The catalytic aspartate of the Asp-Thr-Gly motif is the signature of the target, a clan AA aspartic protease from Bacteroidota, and it lay within the site occupied by the nanobody studied here. All structures and binding effects described below were computed, and only experiments could confirm them.

Target sequence: MTETIPFELHRIESNNYHSLIQGKINGQPVVLILDTGASSTVIDQSVAIGTPIEPDEDHEVFAAGVNAKRIDVKQIELPSLQLGDVVFNNIIVFSTDLRSLSELYLEMTGIEIHGLLGCDFMVDNNATVDFSTGTIKLNRIHE

Starting nanobody: QVQLQESGGGLVQAGGSLRLSCAASGNISSINYMGWYRQAPGKEREFVAAILGGVLADYADSVKGRFTISRDNAKNTVYLQMNSLKPEDTAVYYCASEVQLYWGQGTQVTVSS

Backbone model:
């Protein structure tokens, strides 16, 4: 079965376009950027409301002599994520504070964004991005 | 483990340009969030620029309009194009990954007046 998610191309600068996806997280409207340059789907912590997943504590600091302040990145299981008309239940995403990035994006473009839809999503759902139709085509196996 | 290797530092006259590179290798972790920080002698390390994925970037006020962060999505390499350099930009520049969890060894940038 093939499901489709629409996206809109928005010109950010004269030769630079971003693909924007309208969606809902737990019923709340969100805008995600389709970003094949992002390994993982990342959602701003203000809208990524769900069940935290225990973090892996094995990260190491490689820079010499640094007591670096960590910025929290968490995995969250969302009860629902809707992209276009397609719904994903109990989906795990990464959550972090994107306010600074989102505010600069809003200042530059006039568009409020809430995250990135990354390669993990595309691979997990066997996605094909079709710029000729402005859609992401999925090939999920439904149970 | 992620390993980060900075390159491209050096000596440049004020008004000049440099391009720093940061190549990432190893098990690149979950959210492709990379940035540049700098530390001048006697000062604390400060934020310069960051990029999330290929499209979302942020900058410190002191470098906005002069520096551009970018990423080659195919190569796990992040760049910092530094234009209109000032003596105040003199520092060791560090690449960081995973929201400051992993750091490189640093590359010296010296801007002469």
């Amino acid at each position: 079965m093939t499901e489709t998610i629409p996206f809109e191309l928005h010109r950010i600068e004269s030769n630079n376009y971003h693909s924007l996806i309208q969606g809902k997280i737990n019923g709340q409207p969100v805008v995600l950027i389709l970003d094949t340059g992002a390994s993982s789907t990342v959602i701003d912590q203000s809208v990524a409301i769900g069940t935290p997943i225990e973090p892996d504590e094995d990260h190491e600091v490689f820079a010499a002599g640094v007591n670096a302040k960590r910025i929290d990145v968490k995995q969250i299981e969302l009860p629902s994520l809707q992209l276009g008309d397609v719904v994903f239940n109990n989906i795990i995403v990464f959550s972090t504070d994107l306010r600074s990035l989102s505010e600069l994006y809003l200042e530059m473009t006039g568009i409020e964004i809430h995250g990135l839809l990354g390669c993990d999503f595309m691979v997990d759902n066997n996605a094909t991005v079709d710029f000729s139709t402005g859609t992401i085509k999925l090939n999920r196996i439904h149970e | 483990q992620v390993q980060l290797q900075e390159s491209g530092g050096g000596l440049v006259q004020a008004g000049g340009s440099l391009r720093l590179s940061c190549a990432a290798s190893g098990n690149i972790s979950s959210i492709n969030y990379m940035g540049w920080y700098r530390q001048a002698p006697g000062k604390e390390r400060e934020f310069v620029a960051a990029i999330l994925g290929g499209v979302l970037a942020d900058y410190a006020d002191s470098v906005k309009g002069r520096f551009t962060i970018s990423r080659d999505n195919a190569k796990n390499t992040v760049y910092l194009q530094m234009n209109s350099l000032k003596p105040e930009d003199t520092a060791v520049y560090y690449c960081a990954s995973e929201v400051q969890l992993y750091w490189g060894q640093g590359t010296q940038v010296t801007v002469s007046s």

In the starting model, the binder's CDR2 loop met that aspartate, Asp35, through the backbone of Gly54, while Leu52, Val55 and Leu56 covered largely hydrophobic surface nearby. Binder Asp58 hydrogen-bonded to target Ser100, and CDR1 and CDR3 reached a patch around target Val73. Each variant was made from the baseline, meaning the best design up to that point, and compared with it.

## Variant 1: G54S

The CDR2 substitution G54S was predicted to strengthen binding. Glycine could offer target Asp35 only a backbone hydrogen bond. Serine kept that bond and added one from its hydroxyl, a small donor well suited to a carboxylate, which probably explained the gain. Elsewhere, binder Asp58 settled against target Ser100, and binder Tyr59 against target Leu104. G54S was carried forward as the new baseline.

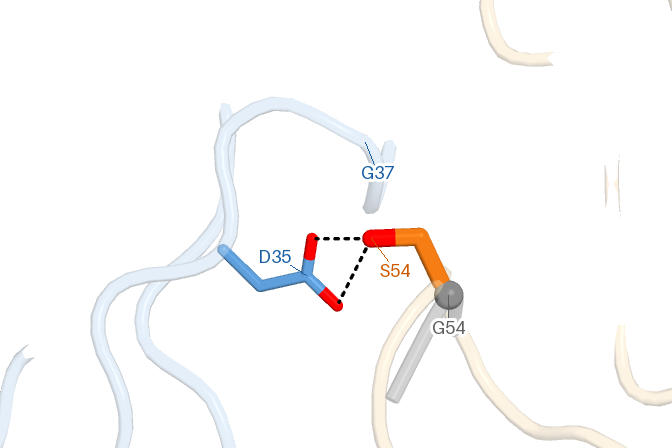
G54S beside target Asp35 and Gly37, with the old side chain in gray, the new one in orange and target residues in blue. These views use one predicted model apiece and draw its polar contacts as dashes; a bond that most other predictions lack is treated as absent in the text.

## Variant 2: D58Y

With D58Y in CDR2, the modelled interaction got much weaker. Asp58 had rested against Ser100 and Leu101 on a target helix. The variant could not be placed on the target with confidence, so there were no new contacts to inspect. Either the lost carboxylate or the added ring could have been responsible.

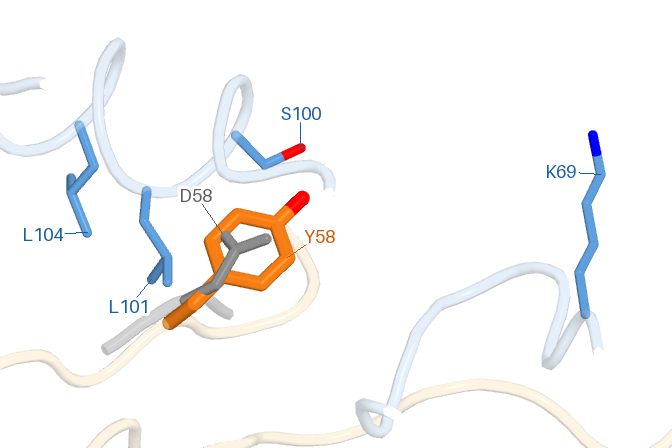
D58Y with target Lys69, Ser100, Leu101 and Leu104.

## Variant 3: I31V

I31V, in CDR1, was predicted to diminish binding. Isoleucine had filled a hydrophobic patch formed by target Val42, Val73 and Phe94, whereas valine only grazed target Ser39 in a shifted pose. Binder Asn32 gained hydrogen bonds to the target backbone, but binder Ser30, Asp58 and Tyr59 lost contacts. The patch apparently needed the reach of isoleucine's extra carbon.

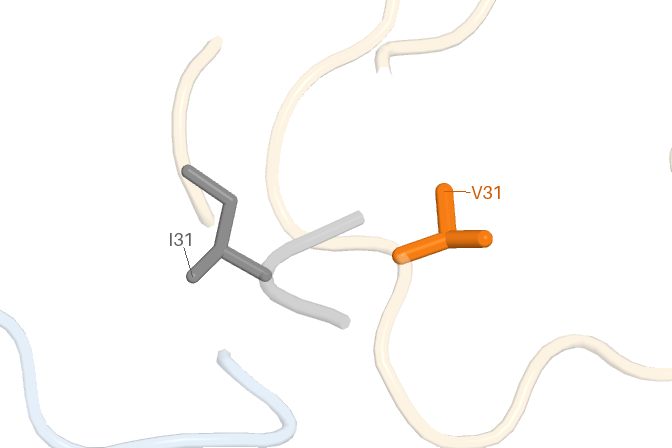
I31V with the old binder laid onto the new pose, and no target residue near enough to draw.

## Variant 4: L52I and Q100G

Pairing L52I in CDR2 with Q100G in CDR3 had a strongly negative predicted effect. Leu52 had nestled among target Val42, Leu101 and Leu116, and Gln100 had hydrogen-bonded to the backbone of target Lys69. No reliable complex emerged. Isoleucine branches closer to the backbone than leucine, and glycine removes the side chain entirely, but their effects could not be separated.

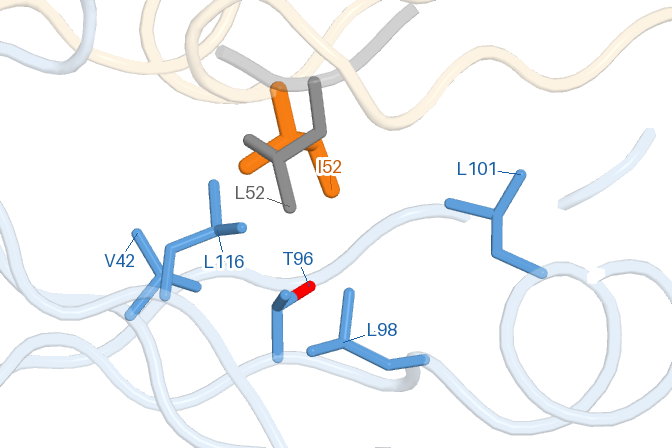
L52I among target Val42, Thr96, Leu98, Leu101 and Leu116.

## Variant 5: L52W

L52W was predicted to weaken binding. Tryptophan kept leucine's contacts with target Val42 and Leu101, gave up Leu116, and reached Ile71, Val73, Thr96 and Leu98. Meanwhile, CDR1 rearranged its hydrogen bonds, and binder Ile31 lost target Val42 and Val73. The large ring may have crowded Ile31 off its patch, showing how one residue can gain contacts at a neighbor's expense.

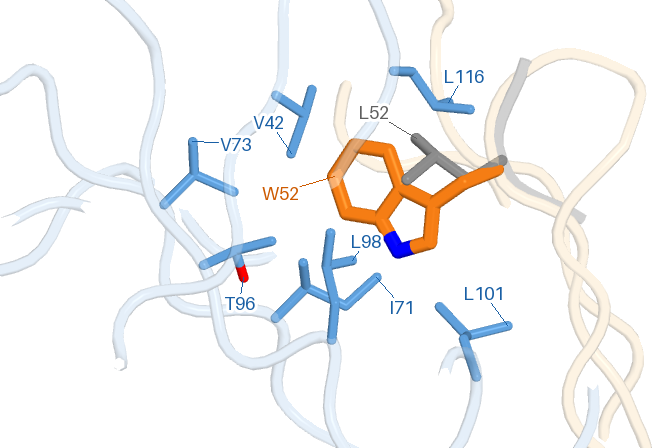
L52W among target Val42, Ile71, Val73, Thr96, Leu98, Leu101 and Leu116.

## Variant 6: G53L and L56T

The modelled interaction got weaker when CDR2 received both G53L and L56T. Gly53 had sat lightly beside target Asp35, Gly37, Ala38 and Leu116, while Leu56 had lain among target Ile33, Leu101, Tyr105, Ile113 and Leu116. The binder adopted another pose, with Leu53 against target Glu13 and Met108, and Thr56 against target Leu104. Crowding at position 53, lost hydrophobic bulk at position 56, or both could have displaced it.

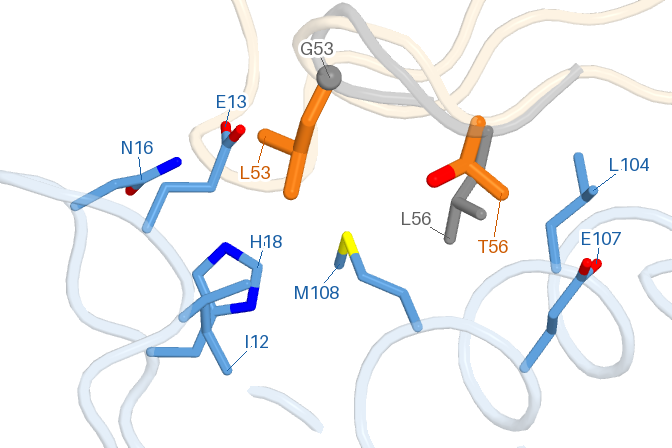
G53L and L56T near target Glu13, Leu104 and Met108, with the old binder laid onto the new pose.

## Variant 7: V55R

V55R in CDR2 was predicted to be tolerated, leaving binding about the same. Valine had touched target His18, Ile33 and Asp35, whereas arginine found no lasting partner and the binder sat differently. The contacts did not explain why this cost so little. The substitution was not kept.

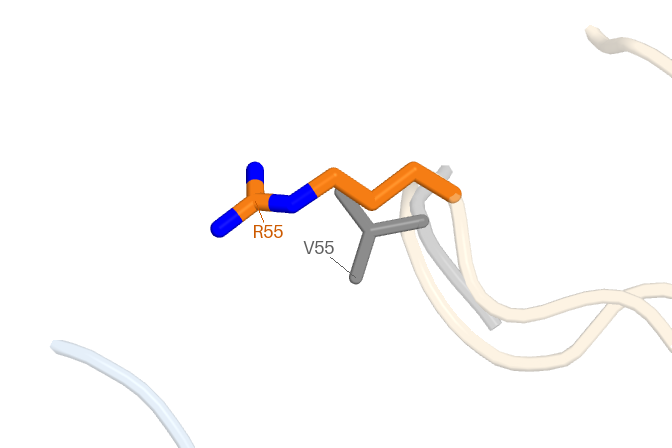
V55R with the old binder superimposed on the new pose, and no target residue within drawing range.

## Variant 8: G53T

The predicted effect of G53T was negative. Where glycine had skimmed the target loop carrying Asp35, threonine met target Glu13 in a different pose. Since the variant containing G53L had also moved, a reasonable inference was that the baseline pose left little room for a side chain here.

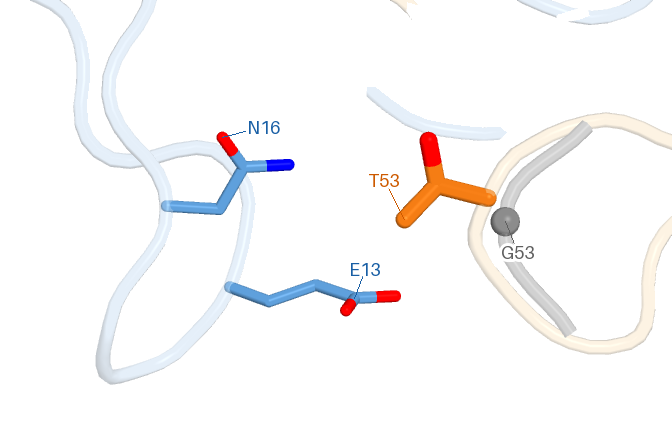
G53T near target Glu13 and Asn16, with the old binder laid onto the new pose.

## Variant 9: D58S

D58S was predicted to be highly damaging. Aspartate had lain against target Ser100 and Leu101, and with serine the binder had no dependable placement. Because a small residue fared as poorly as tyrosine, bulk alone was an unlikely explanation. The charge or hydrogen-bonding geometry of the carboxylate probably mattered.

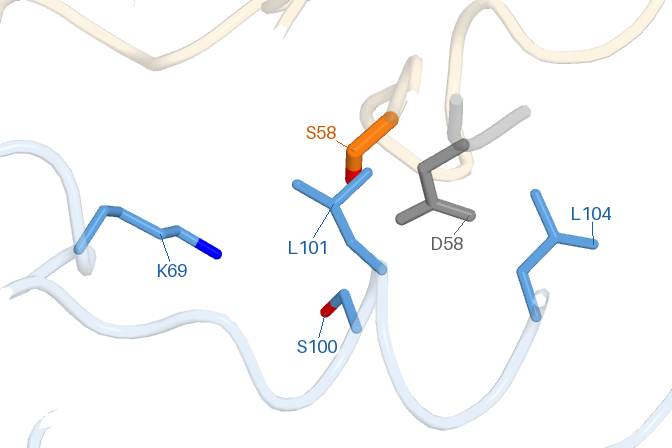
D58S alongside target Lys69, Ser100, Leu101 and Leu104.

## Variant 10: Y33F and D58F

Together, Y33F in CDR1 and D58F in CDR2 were predicted to diminish binding sharply. Tyr33 had bridged target Ile71 and Leu101, the latter also a partner of binder Asp58. The new complex was too uncertain to interpret. Losing Asp58 might have sufficed, given the earlier results, so the value of the tyrosine hydroxyl remained unknown.

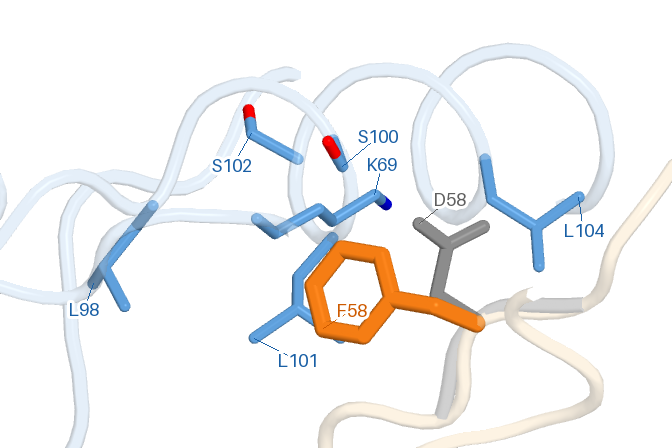
D58F near target Lys69, Ser100, Leu101 and Leu104, with the variant laid onto the baseline pose.

## Variant 11: A50P

A50P, at the start of CDR2, made the modelled interaction far weaker. Alanine had only brushed target Leu101, yet the variant found no convincing pose. Proline restricts the backbone and lacks an amide hydrogen, so it may have distorted the strand that supports the loop.

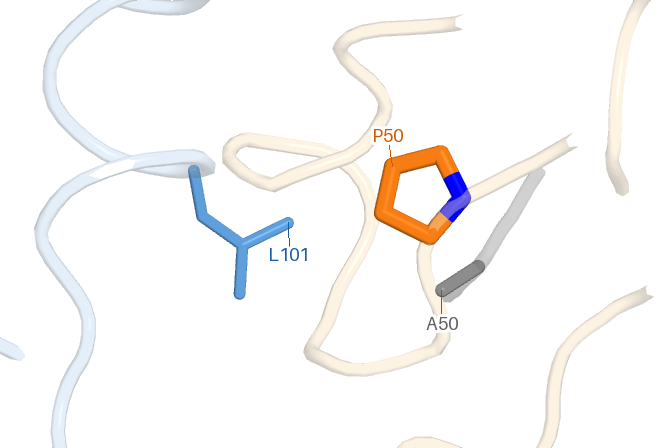
A50P beside target Leu101, with the variant laid onto the baseline pose.

## Variant 12: Y33P

Y33P was predicted to weaken binding greatly. It removed the aromatic ring that had spanned target Ile71 and Leu101, and no trustworthy arrangement replaced the old one. Lost packing and a strained CDR1 backbone were both plausible causes. The baseline still carried only G54S.

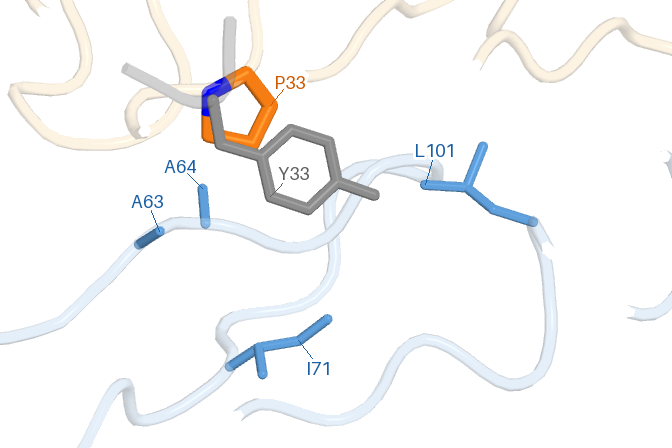
Y33P with target Ala63, Ala64, Ile71 and Leu101.

## Variant 13: V99S and Q100W

Combining V99S and Q100W in CDR3 was predicted to boost binding. Val99 had leaned on target Ile71, and serine kept that contact while forming a backbone-to-backbone hydrogen bond with the same residue. Trp100 gave up glutamine's hydrogen bond to the backbone of target Lys69 and lay against Ile71 too. Binder Asn32 also gained a hydrogen bond to target Ser39.

Backbone pairing and a broad nonpolar ring plausibly suited the surface around target Ile71, although neither substitution was tested alone. Both joined G54S in the new baseline.

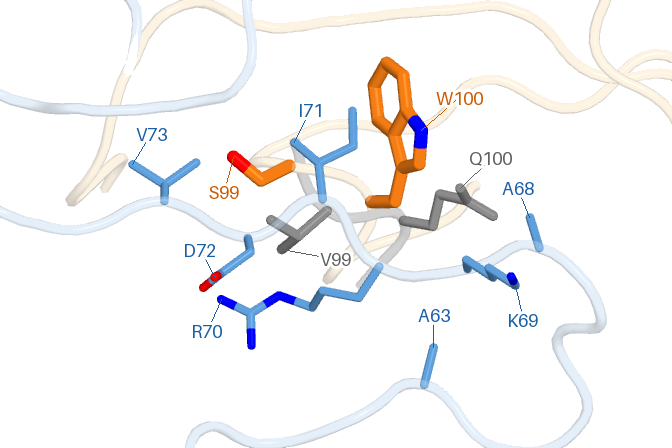
V99S and Q100W beside target Ala63 and the stretch from Ala68 to Val73.

## Variant 14: V55E

V55E had a strongly negative predicted effect. Valine's contacts with target His18, Ile33 and Asp35 disappeared, and glutamate made no consistent contact in the altered pose. Arginine had lost the same contacts at little cost, though on the previous baseline. The difference may therefore have come from charge, with glutamate repelled by target Asp35.

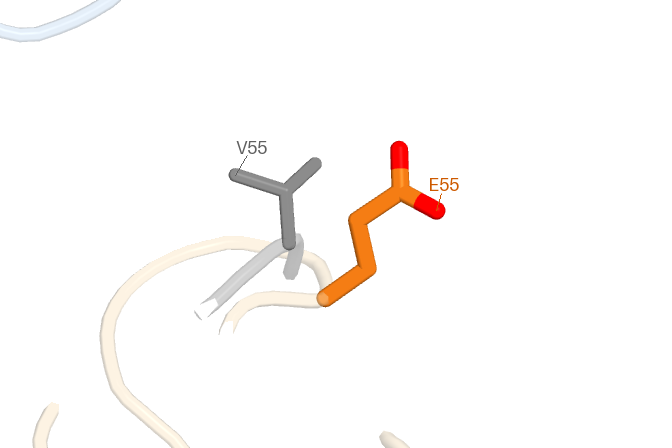
V55E with the old binder laid onto the new pose, and no target residue close enough to show.

## Variant 15: L52P and S54R

The CDR2 pair L52P and S54R was predicted to be severely damaging. Leu52 had covered target Val42, Leu101 and Leu116, and Ser54 had hydrogen-bonded to target Asp35. The variant's position could not be established. Proline may have bent the loop, or arginine may have been too long for serine's place despite its complementary charge.

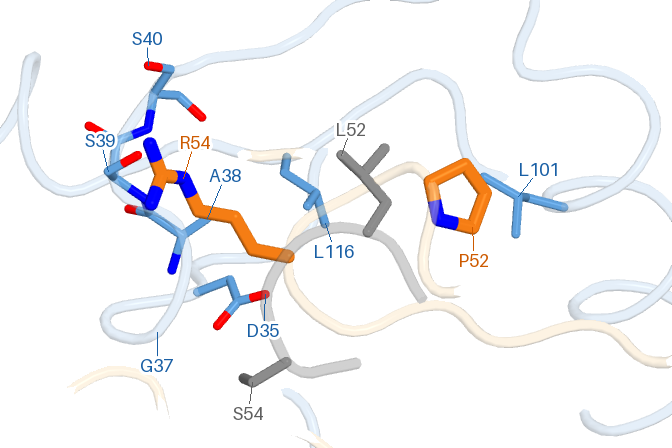
L52P and S54R near target Asp35, Gly37, Leu101 and Leu116, with the variant laid onto the baseline pose.

## Variant 16: D58W

The modelled interaction became much weaker with D58W. In this baseline, Asp58 both touched and hydrogen-bonded to target Ser100, while the tryptophan variant gave no credible pose. This agreed with the tyrosine and serine results and again suggested a specific need for aspartate.

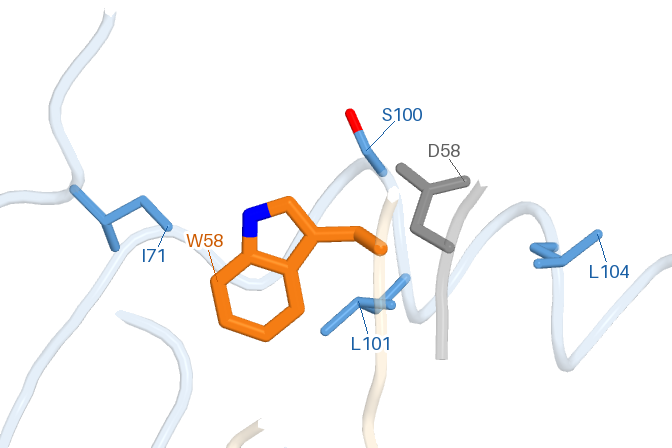
D58W with target Ile71, Ser100, Leu101 and Leu104.

## Variant 17: S29Y and G53H

S29Y in CDR1, together with G53H in CDR2, was predicted to diminish binding greatly. Ser29 had made only glancing contact with target Phe94, as had Gly53 with the target's Asp35 loop and Leu116. The new placement was unresolved. Crowding by histidine would fit the other results at position 53, but a contribution from Tyr29 could not be excluded.

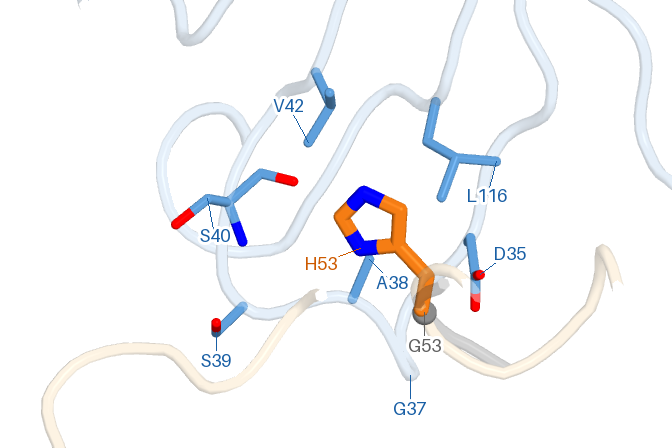
G53H near target Asp35, Gly37, Ala38 and Leu116, with the variant laid onto the baseline pose.

## The resulting design

The best design was variant 13, carrying G54S, V99S and Q100W. Its predicted binding was far stronger than that of the starting nanobody, and its interface was modelled with moderate confidence.

Final nanobody: QVQLQESGGGLVQAGGSLRLSCAASGNISSINYMGWYRQAPGKEREFVAAILGSVLADYADSVKGRFTISRDNAKNTVYLQMNSLKPEDTAVYYCASESWLYWGQGTQVTVSS

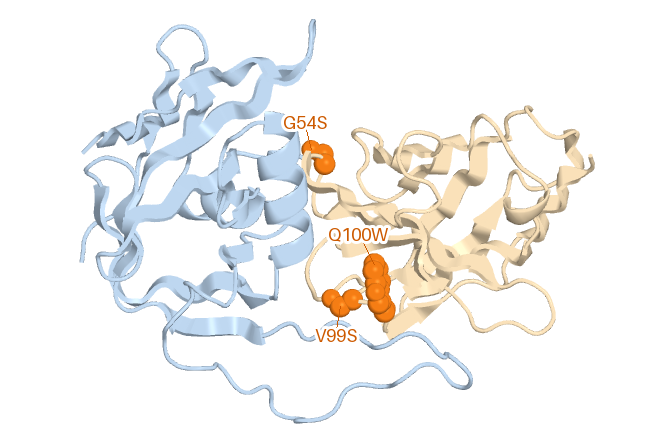
The whole final complex, with the target in pale blue, the binder in pale orange and the side chains that differ from the start as orange spheres.

## What the predictions favored

At target Asp35, the predictions favored a small hydrogen-bond donor, serine, at binder position 54, with glycine beside it at 53. Around this polar center they favored hydrophobic side chains of closely matched size: Ile31 on target Val42, Val73 and Phe94, and Leu52 between target Val42, Leu101 and Leu116. Binder Tyr33 and Leu56 extended that packing, though their requirements were less cleanly tested. Position 58, facing target Ser100, preferred aspartate to every replacement tried. In CDR3, the favored pair was Ser99 with Trp100, giving backbone pairing and aromatic cover at target Ile71.

The models argued against replacing Asp58, shortening Ile31, enlarging Leu52 to tryptophan, adding a side chain at position 53, or putting proline at positions 33, 50 and possibly 52. Position 55 tolerated arginine in a different pose, but glutamate there, next to the catalytic aspartate, was a substitution to avoid.